Substitutions in a minibinder against a bivalve C1q-related protein

The target was complement C1q tumor necrosis factor-related protein 4-like from Pteriomorphia, possibly a single domain of it. The site was a patch of short strand segments and their surrounding loops, and the design was a helical minibinder of 84 residues.

Target sequence: MALEADKTEFNARQSKVSALEADMTKEKKILAFVAEVSNNIVNPANNVHIVFDHSILNIGNNYNSRNGVSVAPIPGLYHFAVEITALPQSTGHVLHVRIMKNNEPVAVTFMDGNTNLFLRGTASVVLQLNTGDDVWCKTESIWGSNIINGGSTLSTFSGFLIQAV

Starting binder sequence: GISRAAYLIGKLVDLHNAAPGAGADPETLRKASERIIEEILETGERDEAIREVERQERELSKMKEEWARAAMEELRIALRKARQ

Modelled complex:
Amino acid sequence: MALEADKTEFNARQSKVSALEADMTKEKKILAFVAEVSNNIVNPANNVHIVFDHSILNIGNNYNSRNGVSVAPIPGLYHFAVEITALPQSTGHVLHVRIMKNNEPVAVTFMDGNTNLFLRGTASVVLQLNTGDDVWCKTESIWGSNIINGGSTLSTFSGFLIQAV
Amino acid sequence: GISRAAYLIGKLVDLHNAAPGAGADPETLRKASERIIEEILETGERDEAIREVERQERELSKMKEEWARAAMEELRIALRKARQ
């Protein structure tokens, strides 16, 4: 009698634990991408969408390498980063790269100077996104002659879901 | 570059390719899709939108992603009504 009641209570508790574990697994969605620029971009124009056209990683398909845009499929907190390797081709040079959320600038990196050596710029940001928000990168404020270097993961755009909300 | 309508249509396709696997809430996805469709209609670029829908449908016929195909059909219907 007490033993049968104990088994019934144990089975009910195990069923509840199993249900909670399944719910937690469903809440732990993985969305992550890394993309690179395949080929050098020589003298990019100002205010131009940078398409990271080679997808290295695209778990959950929330990045489209054909248009260079990440679309948030679910509401949540997301992390994004852009890393640019650039080679100036002139004395005095300006190259800015922005991370955009929809039409709003949300991060920037500057590769300004007066050298002919490789430069590396990184920008990152944490964003709370709604379903359908997009995130992408563009050039901004360019002076002089510049190359954005492609291949070998020299210039990348990445993002991942931190937490669904 | 591409037109505003083509950009938004690509975004709609991308959303529907990613949302089911991410476990998107159906009502949230529907509302986000409706907002994007409204933005497409507001561009006034009806002929370009139709051409882009046809392009996307050709691409999607090579895939298993039925949600994006359904979204294109809904957009096609909305574009027909807007001409009236």

The binder's first helix lay across target V69, V71 and P73, with polar contacts to N64, N67 and D134, while its second helix touched target T131. All structures and effects came from computation, and none was measured experimentally. Each step applied substitutions to the baseline, the best design up to that point.

The first step, G21A, replaced a helix 1 glycine that only grazed target K29. It was predicted to be helpful and was carried forward. The backbone of the alanine formed a hydrogen bond with K29, and binder A19 settled against target P73. Alanine favors a helix more than glycine does, so it may have steadied this segment.

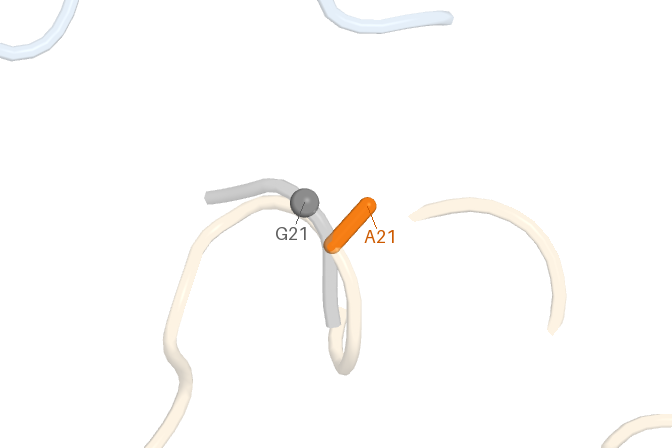
G21A, with no target residue near enough to draw; close-ups show old side chains in gray, new ones in orange and target residues in blue. Only one of the repeated predictions is pictured each time, with dashes for its possible hydrogen bonds; some don't hold up in repeat predictions, and the text doesn't count them.

In A6I+Y7R+E74R, only the tyrosine had been in steady contact, resting on target V69 and D134 and hydrogen bonding to the latter. The variant came out behind in the prediction. Binder R7 merely brushed target W136, and the other two positions stayed clear. Losing the tyrosine's contacts was one possible cause, although no substitution was isolated.

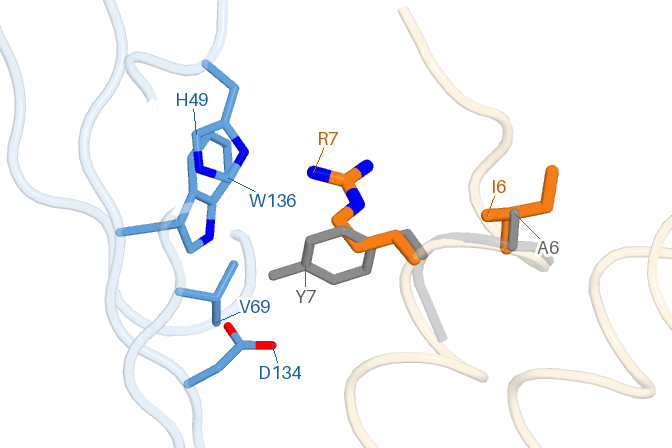
Y7R and A6I, with target H49, V69, D134 and W136.

Y7R+G10S removed the same tyrosine, along with a helix 1 glycine that had no lasting contact. Predicted affinity increased, and both substitutions entered the baseline. R7 lightly touched target H49 and W136, and S10 grazed target N67. Binder A18 gained contact with target N62 and P73, and A22 with target L31, while A19 left P73. The opposite outcomes with Y7R suggested that its companion substitutions mattered, perhaps by changing how the helix sat.

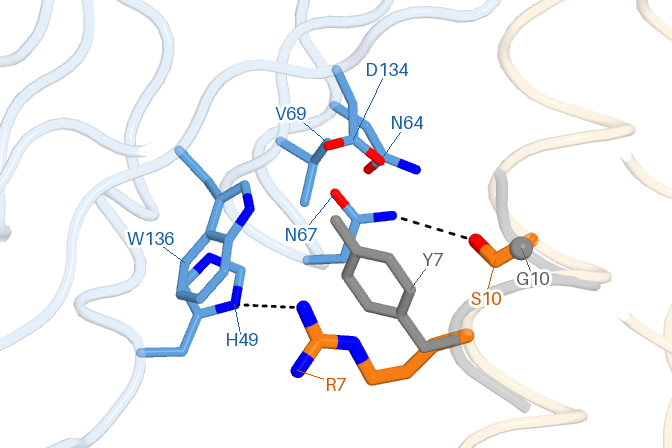
Y7R and G10S, with target H49, N64, N67, V69, D134 and W136.

A18T enlarged the helix 1 alanine now lying against target N62 and P73. This was predicted to be harmful. The threonine met target N61 instead, and despite some gains elsewhere, binder D14 lost its hydrogen bond to target N67 and A22 left target L31 and I74. A branched side chain probably fitted this close approach poorly.

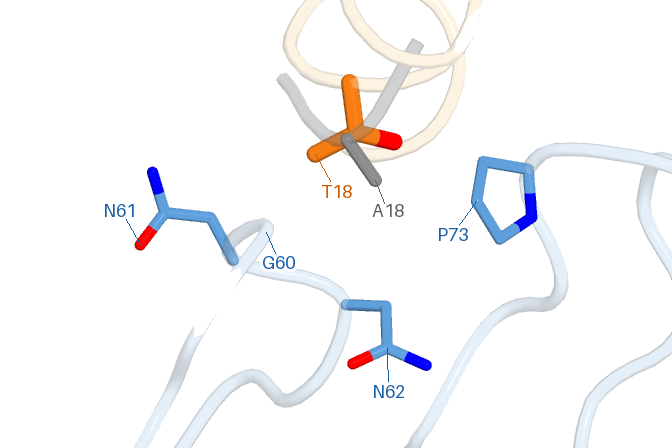
A18T, with target G60, N61, N62 and P73.

N17D put a negative charge on a helix 1 residue that had only skimmed target N61. Predicted affinity decreased sharply. The aspartate kept that faint contact, while binder A18 parted from target N62 and A22 from target L31. These modest changes did not readily explain so large a loss.

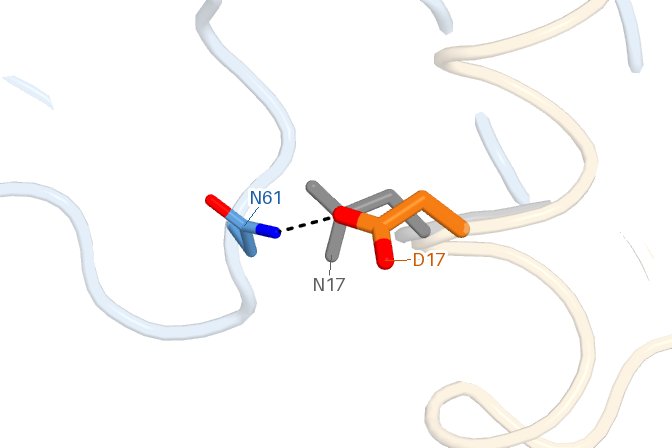
N17D, beside target N61.

A6I+N17D+T28A combined that substitution with changes at the noncontacting A6 and at T28, which rested on target T131 from helix 2. The set was predicted to be strongly deleterious. A28 scarcely reached T131, and binder A18 lost both target N62 and P73. Since N17D had done so poorly alone, it may have accounted for much of the result.

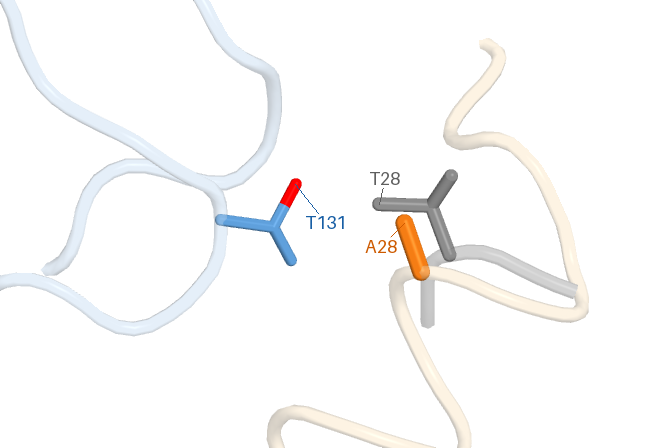
T28A, beside target T131.

K11T+A18V+A21V altered three positions along helix 1. K11 had formed a salt bridge with target D134 and a hydrogen bond to the backbone of G132; A18 had touched target N62 and P73, and A21 target G60. The variant fell far behind in the prediction. The binder shifted, leaving T11 and V21 without steady partners and V18 just reaching target I162. Either the missing lysine or the bulkier valines could have displaced it.

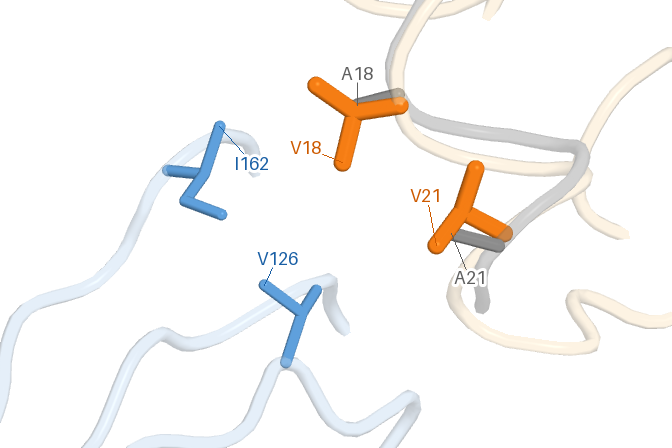
A18V and A21V, with the old binder laid onto the new pose near target V126 and I162.

D14L+P20S exchanged a helix 1 aspartate, hydrogen bonded to target N64 and N67, and a proline with no steady contact. The pair was predicted to be neutral and was not kept. L14 spread over target N62, Y63, N64, V69, S70 and V71, but binder L15 lost target T131, and A22 lost target L31 and I74. Gains and losses may have cancelled.

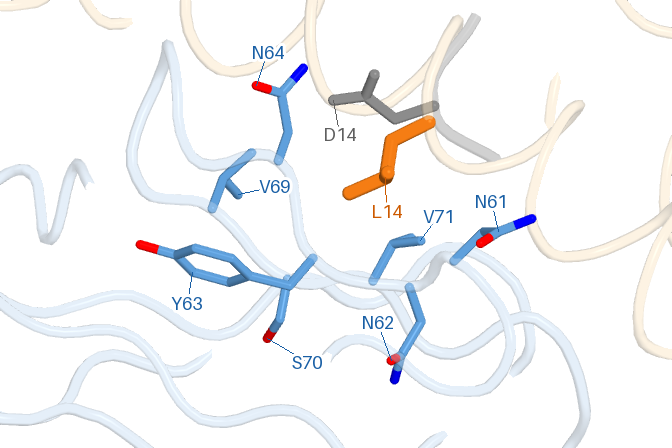
D14L, with target N61 to N64 and V69 to V71.

D14E+L29F+A32L lengthened the same aspartate and enlarged two helix 2 residues, of which only A32 had touched the target, at T131. It was predicted to diminish binding severely. No reliable placement of the binder emerged, so there were no contacts to interpret, and crowding remained only a conjecture.

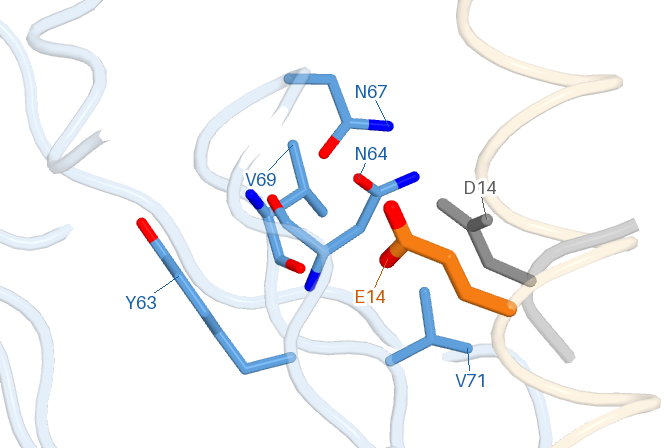
D14E, with the variant laid onto the earlier design's pose beside target Y63, N64, N67, V69 and V71.

A6I+D14L+E57L again removed the aspartate's hydrogen bonds to target N64 and N67, and changed noncontacting residues in helices 1 and 3. This combination was predicted to boost binding and became the baseline. L14 lay against target N62, Y63, N64, S70 and V71, I6 brushed target N67, and L57 made no steady contact. Binder I2 also settled on target H49, V51 and N67. Leucine plausibly covered this patch better than aspartate, but given the neutral prediction for D14L+P20S, it could not take sole credit.

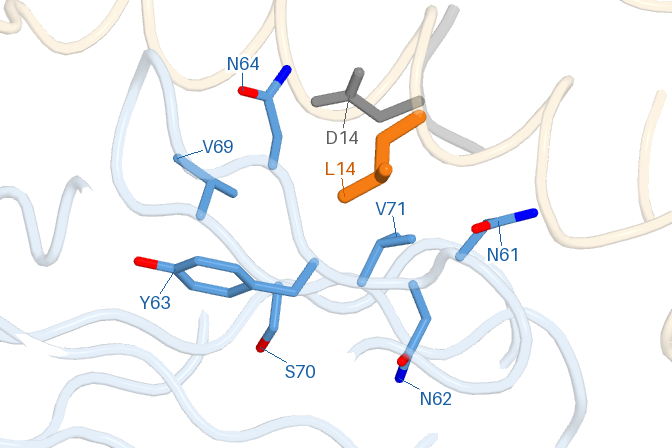
D14L, among target N61, N62, Y63, N64, V69, S70 and V71.

R4E+K11R+L14M changed that leucine and two other helix 1 residues: R4, hydrogen bonded to target N103, and K11, which engaged target N102, G132 and D134. Predicted affinity decreased. All three replacements retained those partners, yet contacts disappeared between binder L15 and target V71, A18 and target N62, and R55 and target R66. The new side chains may have disturbed the seating of the binder, though their effects could not be separated.

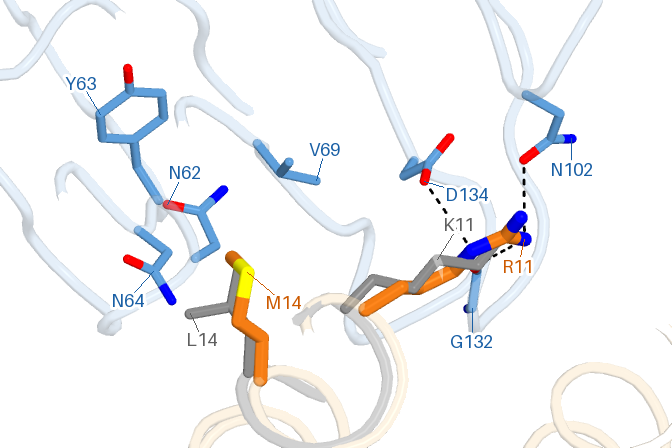
L14M and K11R, with target N62, Y63, N64, V69, N102, G132 and D134.

S10T added a methyl group to a serine that by now hydrogen bonded to target N67. It was predicted to be harmless, and the baseline kept its serine. Threonine preserved the bond and also reached target N64 and V69, suggesting room for the methyl group but little reward for it.

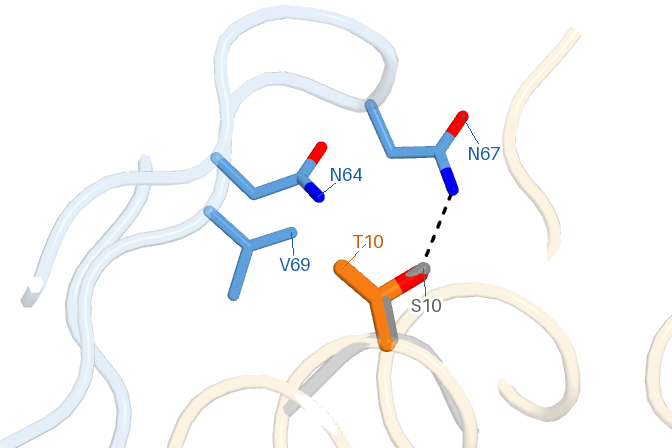
S10T, with target N64, N67 and V69.

A82L enlarged a helix 4 residue outside the interface. The prediction was essentially unchanged, and the substitution was not retained. Leucine likewise made no steady contact with the target, which probably explained the lack of effect.

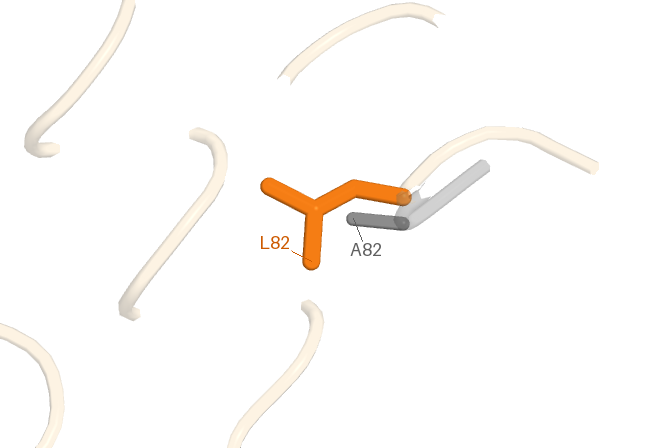
A82L, with no target residue close enough to draw.

L14N placed a polar amide where leucine had covered target N62, Y63, N64, S70 and V71. It was predicted to be highly deleterious. Asparagine hydrogen bonded to target N64 and N67 but lay against only N64 and V71, and binder I2 lost target H49, V51 and N67. In this background, hydrogen bonds apparently could not replace leucine's broad nonpolar contact.

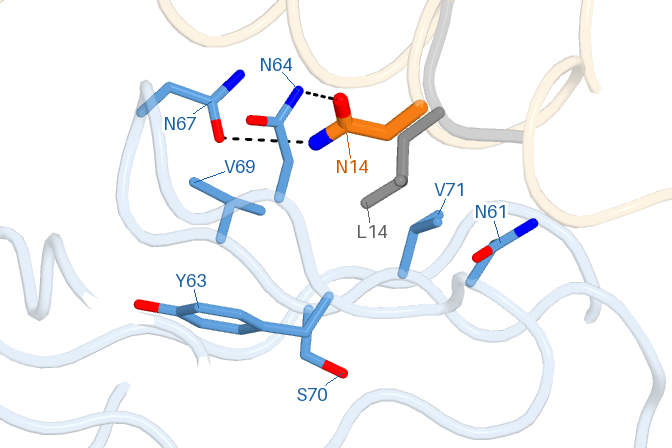
L14N, with target N61, Y63, N64, N67, V69, S70 and V71.

S10H+A19I+G23T enlarged the serine bonded to target N67, an alanine resting on target P73, and a loop glycine grazing target K29 and I74. Predicted affinity dropped steeply. The binder could not be placed with confidence. Added bulk at closely approaching positions was a plausible cause, but no single substitution could be blamed.

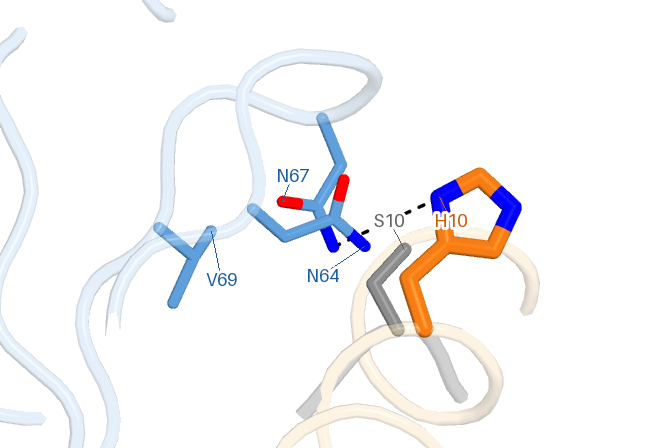
S10H, with target N64, N67 and V69.

The best design overall carried A6I+Y7R+G10S+D14L+G21A+E57L. It came out far ahead of the starting binder in the prediction, and its interface was modelled with confidence.

Final binder sequence: GISRAIRLISKLVLLHNAAPAAGADPETLRKASERIIEEILETGERDEAIREVERQLRELSKMKEEWARAAMEELRIALRKARQ

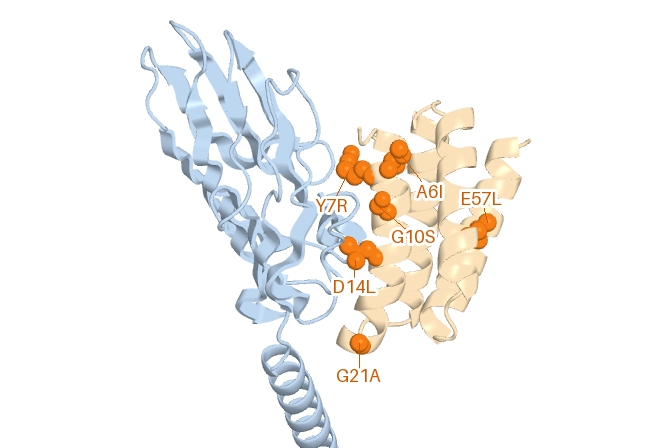
The final complex, with the target in pale blue, the binder in pale orange and side chains that differ from the start as orange spheres.

Taken together, the predictions favored an interface carried by helix 1. At its center, they preferred leucine at binder position 14, over target N62 to N64, S70 and V71, with L15 alongside on target V71, T131 and G132. Binder R7 and K11 supplied positive charges that formed salt bridges with target D134, although neither was tested alone. Position 10 accepted a small hydroxyl side chain, serine or threonine, bonded to target N67. Alanine was favored over threonine at position 18 and over glycine at 21, within an alanine-rich stretch near target P73 and K29. At the edges, binder I2 covered target H49 and V51, and T28 and A32 rested on target T131.

The predictions argued against asparagine at binder position 14, aspartate at 17 and branched side chains at 18. With less certainty about the individual culprits, they also disfavored combinations that replaced K11 or added bulk at several small interface residues at once.